# Mutating a minibinder against dihydroxy-acid dehydratase

The target is dihydroxy-acid dehydratase from Bacteroidota, possibly a single domain of it.

Target sequence: MADIKKGTVIRGLKNANLKPFSSEEVDQHGRLLDASVNSIEGSNNIAAIMVGMAPAMHAYGTRTSTAEKIIQKGGRVLKAPIPGNPNHCLISGLELKDANNLFS

Starting binder sequence: SEEERRRLEEILAGLEEDIAFDKATRAELQEKLANPNLSPKERKHYEAFLAYVEADIRSAKRRFRVILAAYLAL

This is the structural model for those sequences.
Amino acid sequence: MADIKKGTVIRGLKNANLKPFSSEEVDQHGRLLDASVNSIEGSNNIAAIMVGMAPAMHAYGTRTSTAEKIIQKGGRVLKAPIPGNPNHCLISGLELKDANNLFS
Amino acid sequence: SEEERRRLEEILAGLEEDIAFDKATRAELQEKLANPNLSPKERKHYEAFLAYVEADIRSAKRRFRVILAAYLAL
């Protein structure tokens, strides 16, 4: 499984509360486990990164951060393509508070 | 501790509800995709949404297993 080490990381907002991540997306230590985002290694092209994001997954907009900032806070962004979305990734290891702050 | 046990129980309950909701959404999408009169554009749209829902179910189940293991170790 390959890491995204550089570039823009996009999280869709599917809820009206506009919080990027929820308390249910964490492991027992309060760190994200397999939270869905979109990214392309080394890219800052938002339109390209968003290709294949299902409309329902960003019904209330998007929030962005960078792989660099996520890694600096102890997180990882792993490539996890799914049918119709080659840019799908999973964030793990990032504390929930930091995740919501970095994607604010 | 009792506080930690309660916290993990709440997370497990929430994950069960999320998985049940996602499974209902998956069933609805599968029903829509069974329509032979679906346009190619509509089919592609529902397939993309279904792929996300299935990925979400996998992630939620993994979180459930991790939280359950921690809960049982208390």

All structures and binding outcomes here are computed rather than measured.

## L8Q + H45N + R58M

Q: What do L8Q + H45N + R58M do to the starting binder?

A: Predicted binding is weaker, so the starting design remains the parent. On the binder's first helix, L8 rests against target Q28, which the more polar glutamine only grazes. Neighboring binder R7 also loses its hydrogen bond to the Q28 backbone. On the second helix, N45 keeps the histidine's contact with target P55, while M58 gives up a faint one with target I82. Loosening around Q28 is a plausible cause.

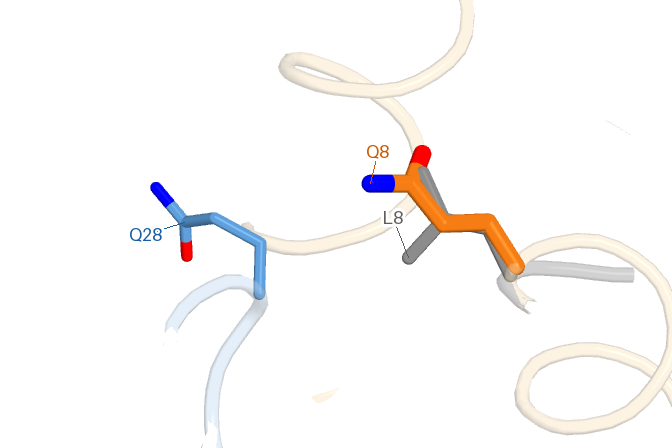
L8Q beside target Q28, with the old side chain in gray, the new one in orange and the target in blue. Each close-up shows one of several predicted models, with close polar atoms joined by dashes; only those that persist from model to model count as bonds in the text.

## A55W + S59I

Q: How does the second helix take the larger side chains of A55W + S59I?

A: The pair is expected to reduce affinity greatly and is dropped. W55 lies against target I82, H88 and L90, where alanine only brushed I82. However, isoleucine lacks the hydroxyl of S59, and the hydrogen bond to the target D34 backbone disappears. Binder R62 and R63 also lose some contacts. The added hydrophobic surface apparently cannot repay these losses.

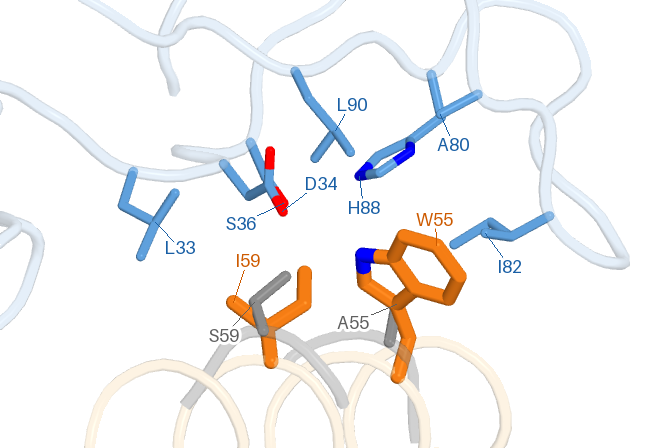
A55W + S59I with target D34, I82, H88 and L90.

## E4Y + R7K + A70M

Q: What follows from E4Y + R7K + A70M, near the binder's ends?

A: This candidate is far less likely to bind, by the model, and is set aside. In the parent, E4 has no stable target contact, R7 hydrogen-bonds to the target Q28 backbone, and A70 sits against Q28. The candidate cannot be placed reliably, so its contacts are unknown. Lysine may miss the hydrogen bond, or methionine may crowd Q28.

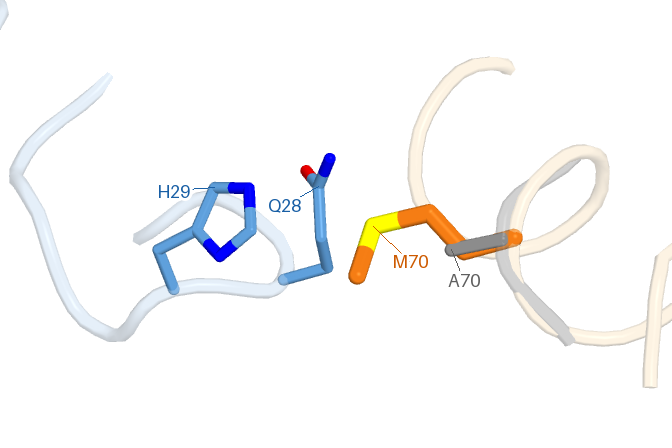
A70M, overlaid on the parent's pose, near target Q28 and H29.

## F49L + A55K + R63K

Q: How do F49L + A55K + R63K fare on the second helix?

A: They are predicted to be strongly deleterious, and the parent stays. Binder R63 hydrogen-bonds to the backbone of target E24 and L33. In a shifted pose, K63 bonds to E24 and V26 instead. L49 keeps phenylalanine's contact with target A56 but loses M57, and K55 finds no lasting partner. Lysine may be unable to reproduce the bonding of arginine's broad guanidinium group, despite their shared charge.

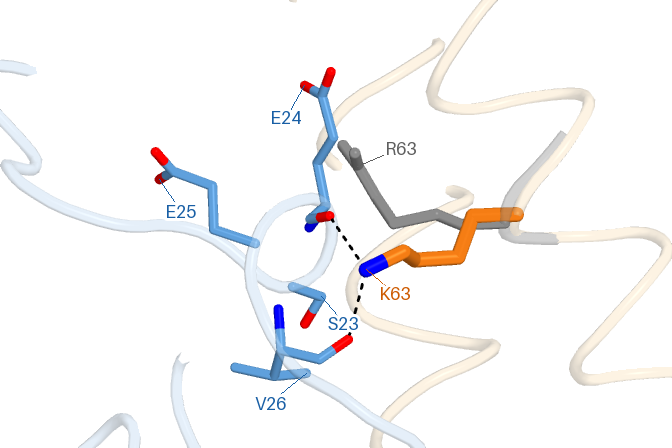
R63K near target E24, E25 and V26, with the parent overlaid on the candidate's pose.

## L15D + D18E + D56E

Q: What is the effect of the acidic substitutions L15D + D18E + D56E?

A: Predicted binding is stronger, and this candidate becomes the parent. Where D56 had no regular partner, the longer E56 hydrogen-bonds to target S36, although it also nears the negative charge of target E25. On the first helix, E18 eases the close approach of like charges between D18 and target E24. Position 15 only skims E24 before and after. Either the new bond or the reduced repulsion could explain the gain.

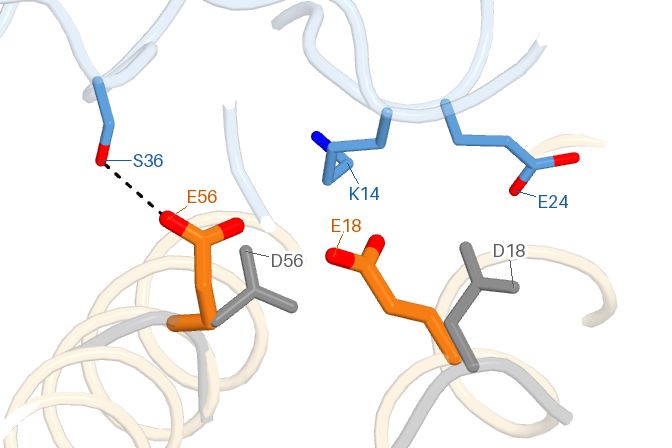
D18E + D56E with target K14, E24 and S36.

## Y52I + I67H

Q: What happens with Y52I + I67H on the second helix?

A: Affinity is expected to fall sharply, and neither mutation is kept. In the parent, Y52 leans on target S36 and M57, and I67 on target D27 and Q28. No dependable arrangement emerges for the candidate. A short, branched isoleucine may lack the reach needed at 52, while histidine makes the contact at 67 more polar.

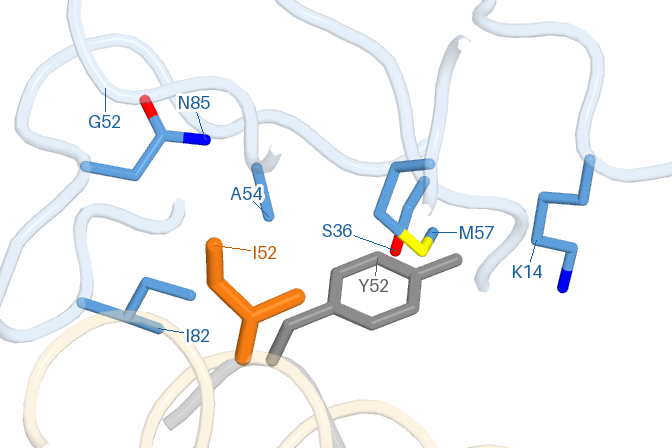
Y52I among target S36, A54, M57 and I82.

## L8Q + R63H + V66P

Q: How does the binder respond to L8Q + R63H + V66P?

A: It is much less likely to bind, by the model, so the parent is retained. The new contacts are uncertain, but histidine is probably too short to copy R63's hydrogen bonds to the backbone of target E24, L33 and D34. Proline, replacing the valine against target L33, may distort the second helix. L8Q again alters the leucine beside target Q28.

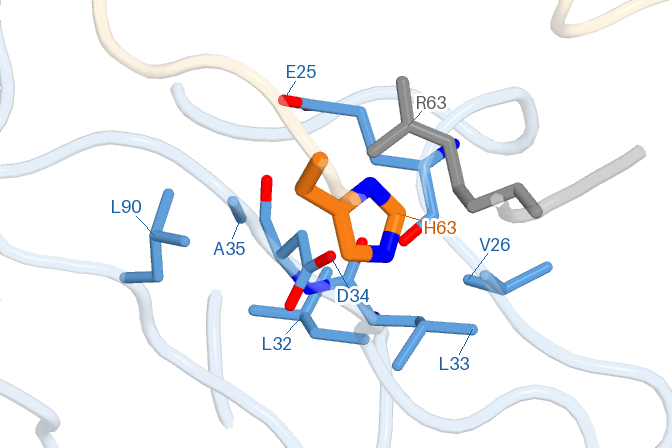
R63H, overlaid on the parent's pose, near target E25, L33 and D34.

## K41E + Y52I + V66I

Q: Where do K41E + Y52I + V66I lead?

A: Predicted binding is far weaker, and the candidate is discarded. Its position on the target is unresolved. In the parent, K41 makes no sustained target contact, and V66I is a modest enlargement next to target L33. Suspicion therefore falls on Y52I, beside target S36 and M57, though that mutation is never tested alone.

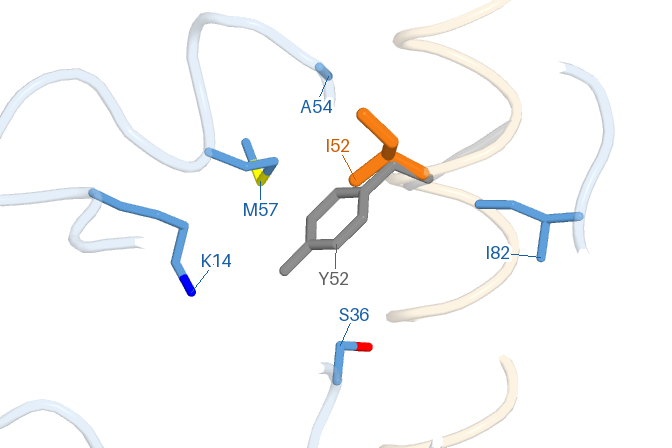
Y52I, overlaid on the parent's pose, near target S36, M57 and I82.

## G14M + A51V + R62W

Q: What comes of adding hydrophobic bulk through G14M + A51V + R62W?

A: The set is predicted to be highly deleterious and is not adopted. Tryptophan cannot preserve the salt bridge from binder R62 to target D34. The other mutations enlarge small residues, A51 against target P83 and G14 at the fringe of target E24. Lost charge pairing and crowding are both possible, but there is no trustworthy structure to distinguish them.

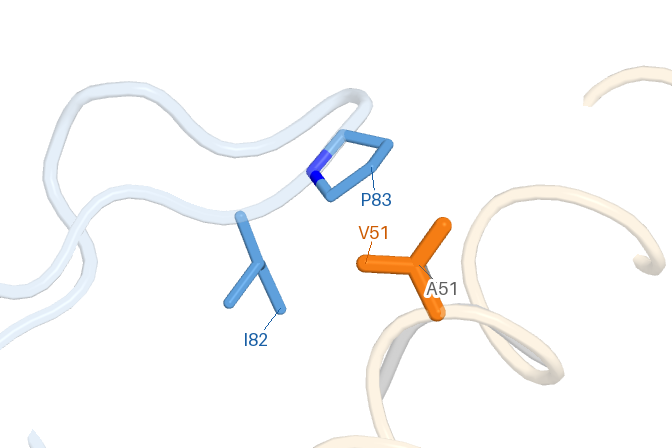
A51V, overlaid on the parent's pose, beside target I82 and P83.

## F49A + Y52Q

Q: What if F49A + Y52Q replace the aromatic rings at these second-helix positions?

A: The pair is expected to enhance affinity and is carried forward. Q52 keeps tyrosine's contact with target M57, hydrogen-bonds to target S36 and settles against target A54 and I82. A49 gives up phenylalanine's contacts with target A56 and M57, and only brushes A54. Flexible glutamine may suit this partly polar, partly hydrophobic patch, although removing F49 could also contribute.

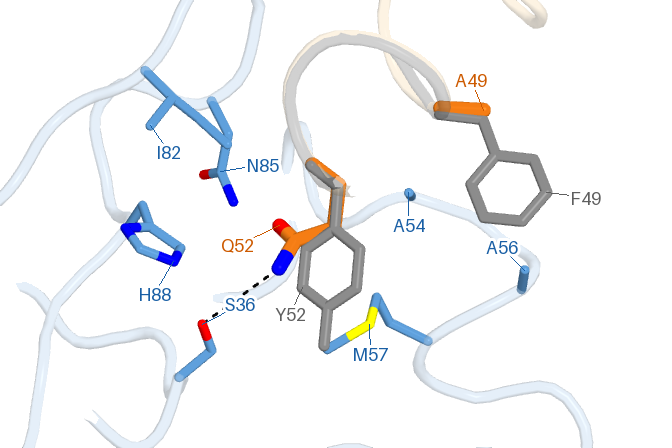
F49A + Y52Q with target S36, A54, A56, M57 and I82.

## D15L + D22E + V53A

Q: How do D15L + D22E + V53A compare with this parent?

A: They are predicted to be beneficial, making this the new parent. On the first helix, the restored L15 rests against target E24, which aspartate scarcely reached, and removes a negative charge near it. E22 forms a salt bridge with target K14 that the shorter D22 did not make. Position 53 stays out of steady contact. Binder Q52 loses its hydrogen bond to target S36, so that bond seems dispensable. Better charge matching is a reasonable explanation for the gain.

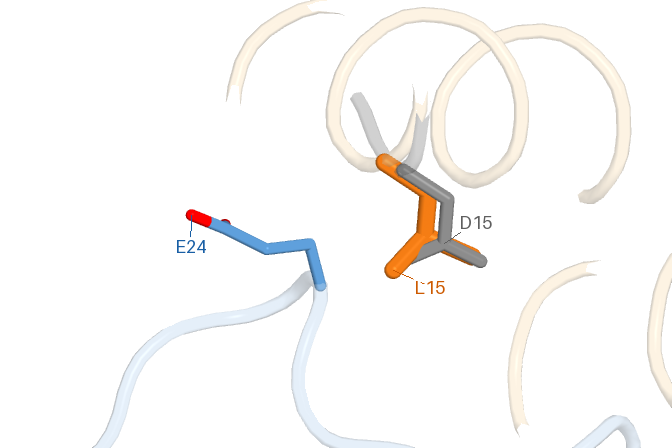
D15L beside target E24.

## A48M + Q52Y + V66H

Q: What do A48M + Q52Y + V66H do along the second helix?

A: Predicted binding is much weaker, and the parent stands. M48 meets target G52, whereas alanine lightly touched target P83. Binder Y52 keeps glutamine's contact with target M57 but loses I82. H66 still lies against target L33, yet binder S59 loses its hydrogen bond and packing with target D34. The larger residues may unseat the helix from that strand.

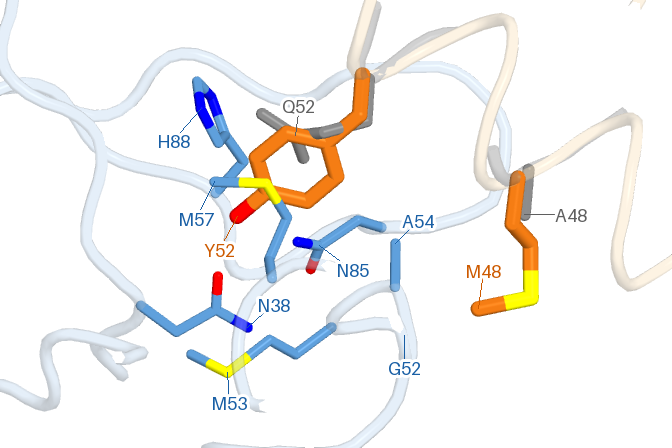
A48M + Q52Y with target G52, A54, M57 and H88.

## Q52Y + A70K

Q: And what happens with Q52Y + A70K?

A: This candidate is far less likely to bind, by the model, and is rejected. Y52 retains the contacts with target M57 and I82, and K70 the one with target Q28. Binder A55 loses its contact with I82, but that hardly explains so large a drop.

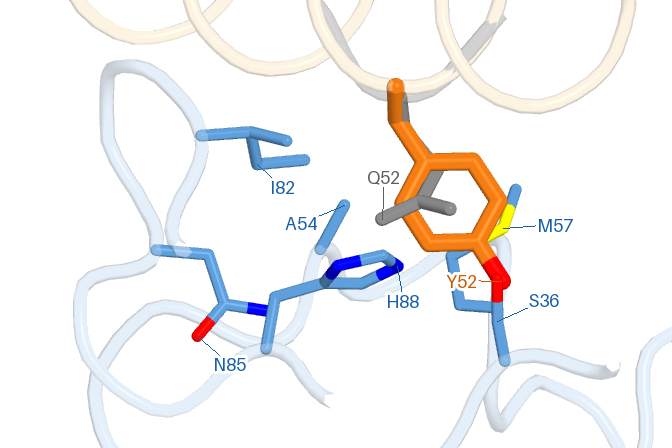
Q52Y among target S36, M57, I82 and H88.

## R7N + H45V + S59R

Q: What is the result of R7N + H45V + S59R?

A: They are expected to reduce affinity severely, leaving the parent unchanged. The modelled complex is too uncertain to read. Asparagine may be too short for R7's bond to the target Q28 backbone, and arginine too large for S59's place against target D34. Valine also replaces the histidine ring lying on target P55.

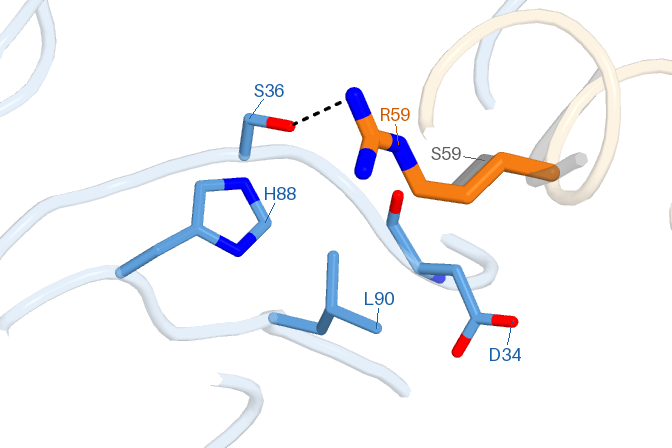
S59R with target D34, S36, H88 and L90.

## E4R + R58V + R62L

Q: How does redistributing charge with E4R + R58V + R62L turn out?

A: It is predicted to be very deleterious and is not kept. The parent's E4 and R58 only graze target Q28 and I82, respectively, whereas R62 pairs with target D34. Leucine cannot form that salt bridge, which makes R62L the likeliest cause, though the candidate has no reliable placement to confirm it.

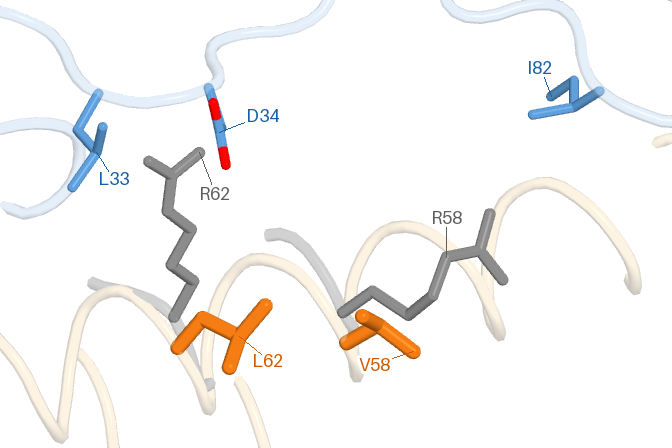
R58V + R62L, overlaid on the parent's pose, near target L33, D34 and I82.

## E4P + E56K + R58A

Q: What changes with E4P + E56K + R58A?

A: Predicted binding becomes far weaker, so the parent is kept. No clear binding mode is found. E56K reverses the charge of the residue that hydrogen-bonds to target S36 and may break that bond. Binder positions 4 and 58 are peripheral, but proline could disturb the start of the first helix.

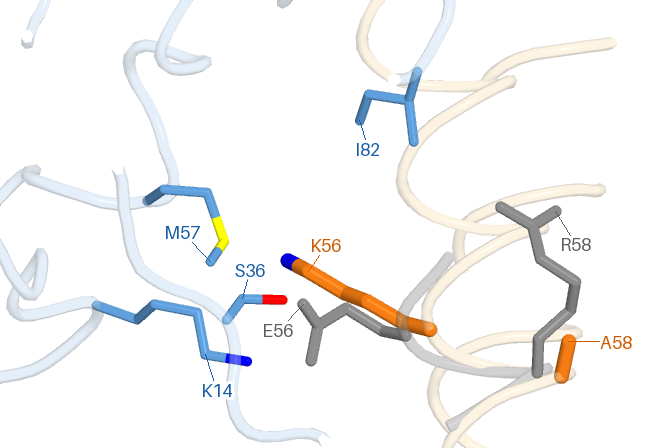
E56K + R58A, overlaid on the parent's pose, near target K14, S36 and I82.

## E22Y + A51E + R58L

Q: How does a candidate carrying E22Y + A51E + R58L fare?

A: It is much less likely to bind, by the model, and is passed over. Its contacts cannot be assigned with confidence. Tyrosine lacks the charge for E22's salt bridge to target K14, and A51E puts a larger, charged group where alanine meets target P83. R58L alters only a marginal contact with target I82, though every candidate that replaces R58 fares worse.

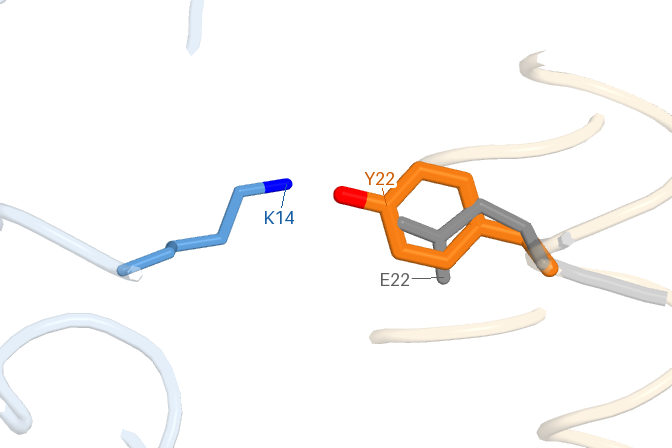
E22Y, overlaid on the parent's pose, beside target K14.

## The resulting design

The best design carries D18E + D22E + F49A + Y52Q + V53A + D56E, with position 15 back to leucine. Its predicted binding is far stronger than the starting design's, and its interface is modelled with confidence.

Final binder sequence: SEEERRRLEEILAGLEEEIAFEKATRAELQEKLANPNLSPKERKHYEAALAQAEAEIRSAKRRFRVILAAYLAL

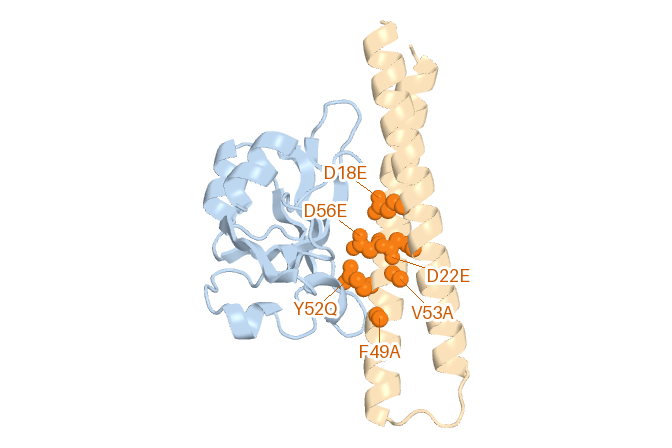
The whole final complex, with the target in pale blue, the binder in pale orange and side chains that differ from the start as orange spheres.

## What this target wants from a binder

The predictions favor a second helix that grips the target's L33 to S36 strand through polar groups: acidic E56 for target S36, small S59 for the D34 backbone, positive R62 for the D34 side chain, and R63 for the backbone of E24, L33 and D34. Around these, they favor glutamine at binder position 52 against target M57 and I82, paired with alanine at 49. Small A51, A55 and A70, hydrophobic V66 and I67, and the H45 ring supply further packing.

On the first helix, the predictions favor R7 and L8 at target Q28, leucine at 15 against target E24, and a glutamate at 22 that reaches target K14.

They disfavor replacing the binder's interface arginines, enlarging its contacting alanines or S59, putting isoleucine at 52 or returning it to tyrosine, and introducing proline into the helices. Because every candidate combines mutations, each preference is an inference from groups of changes.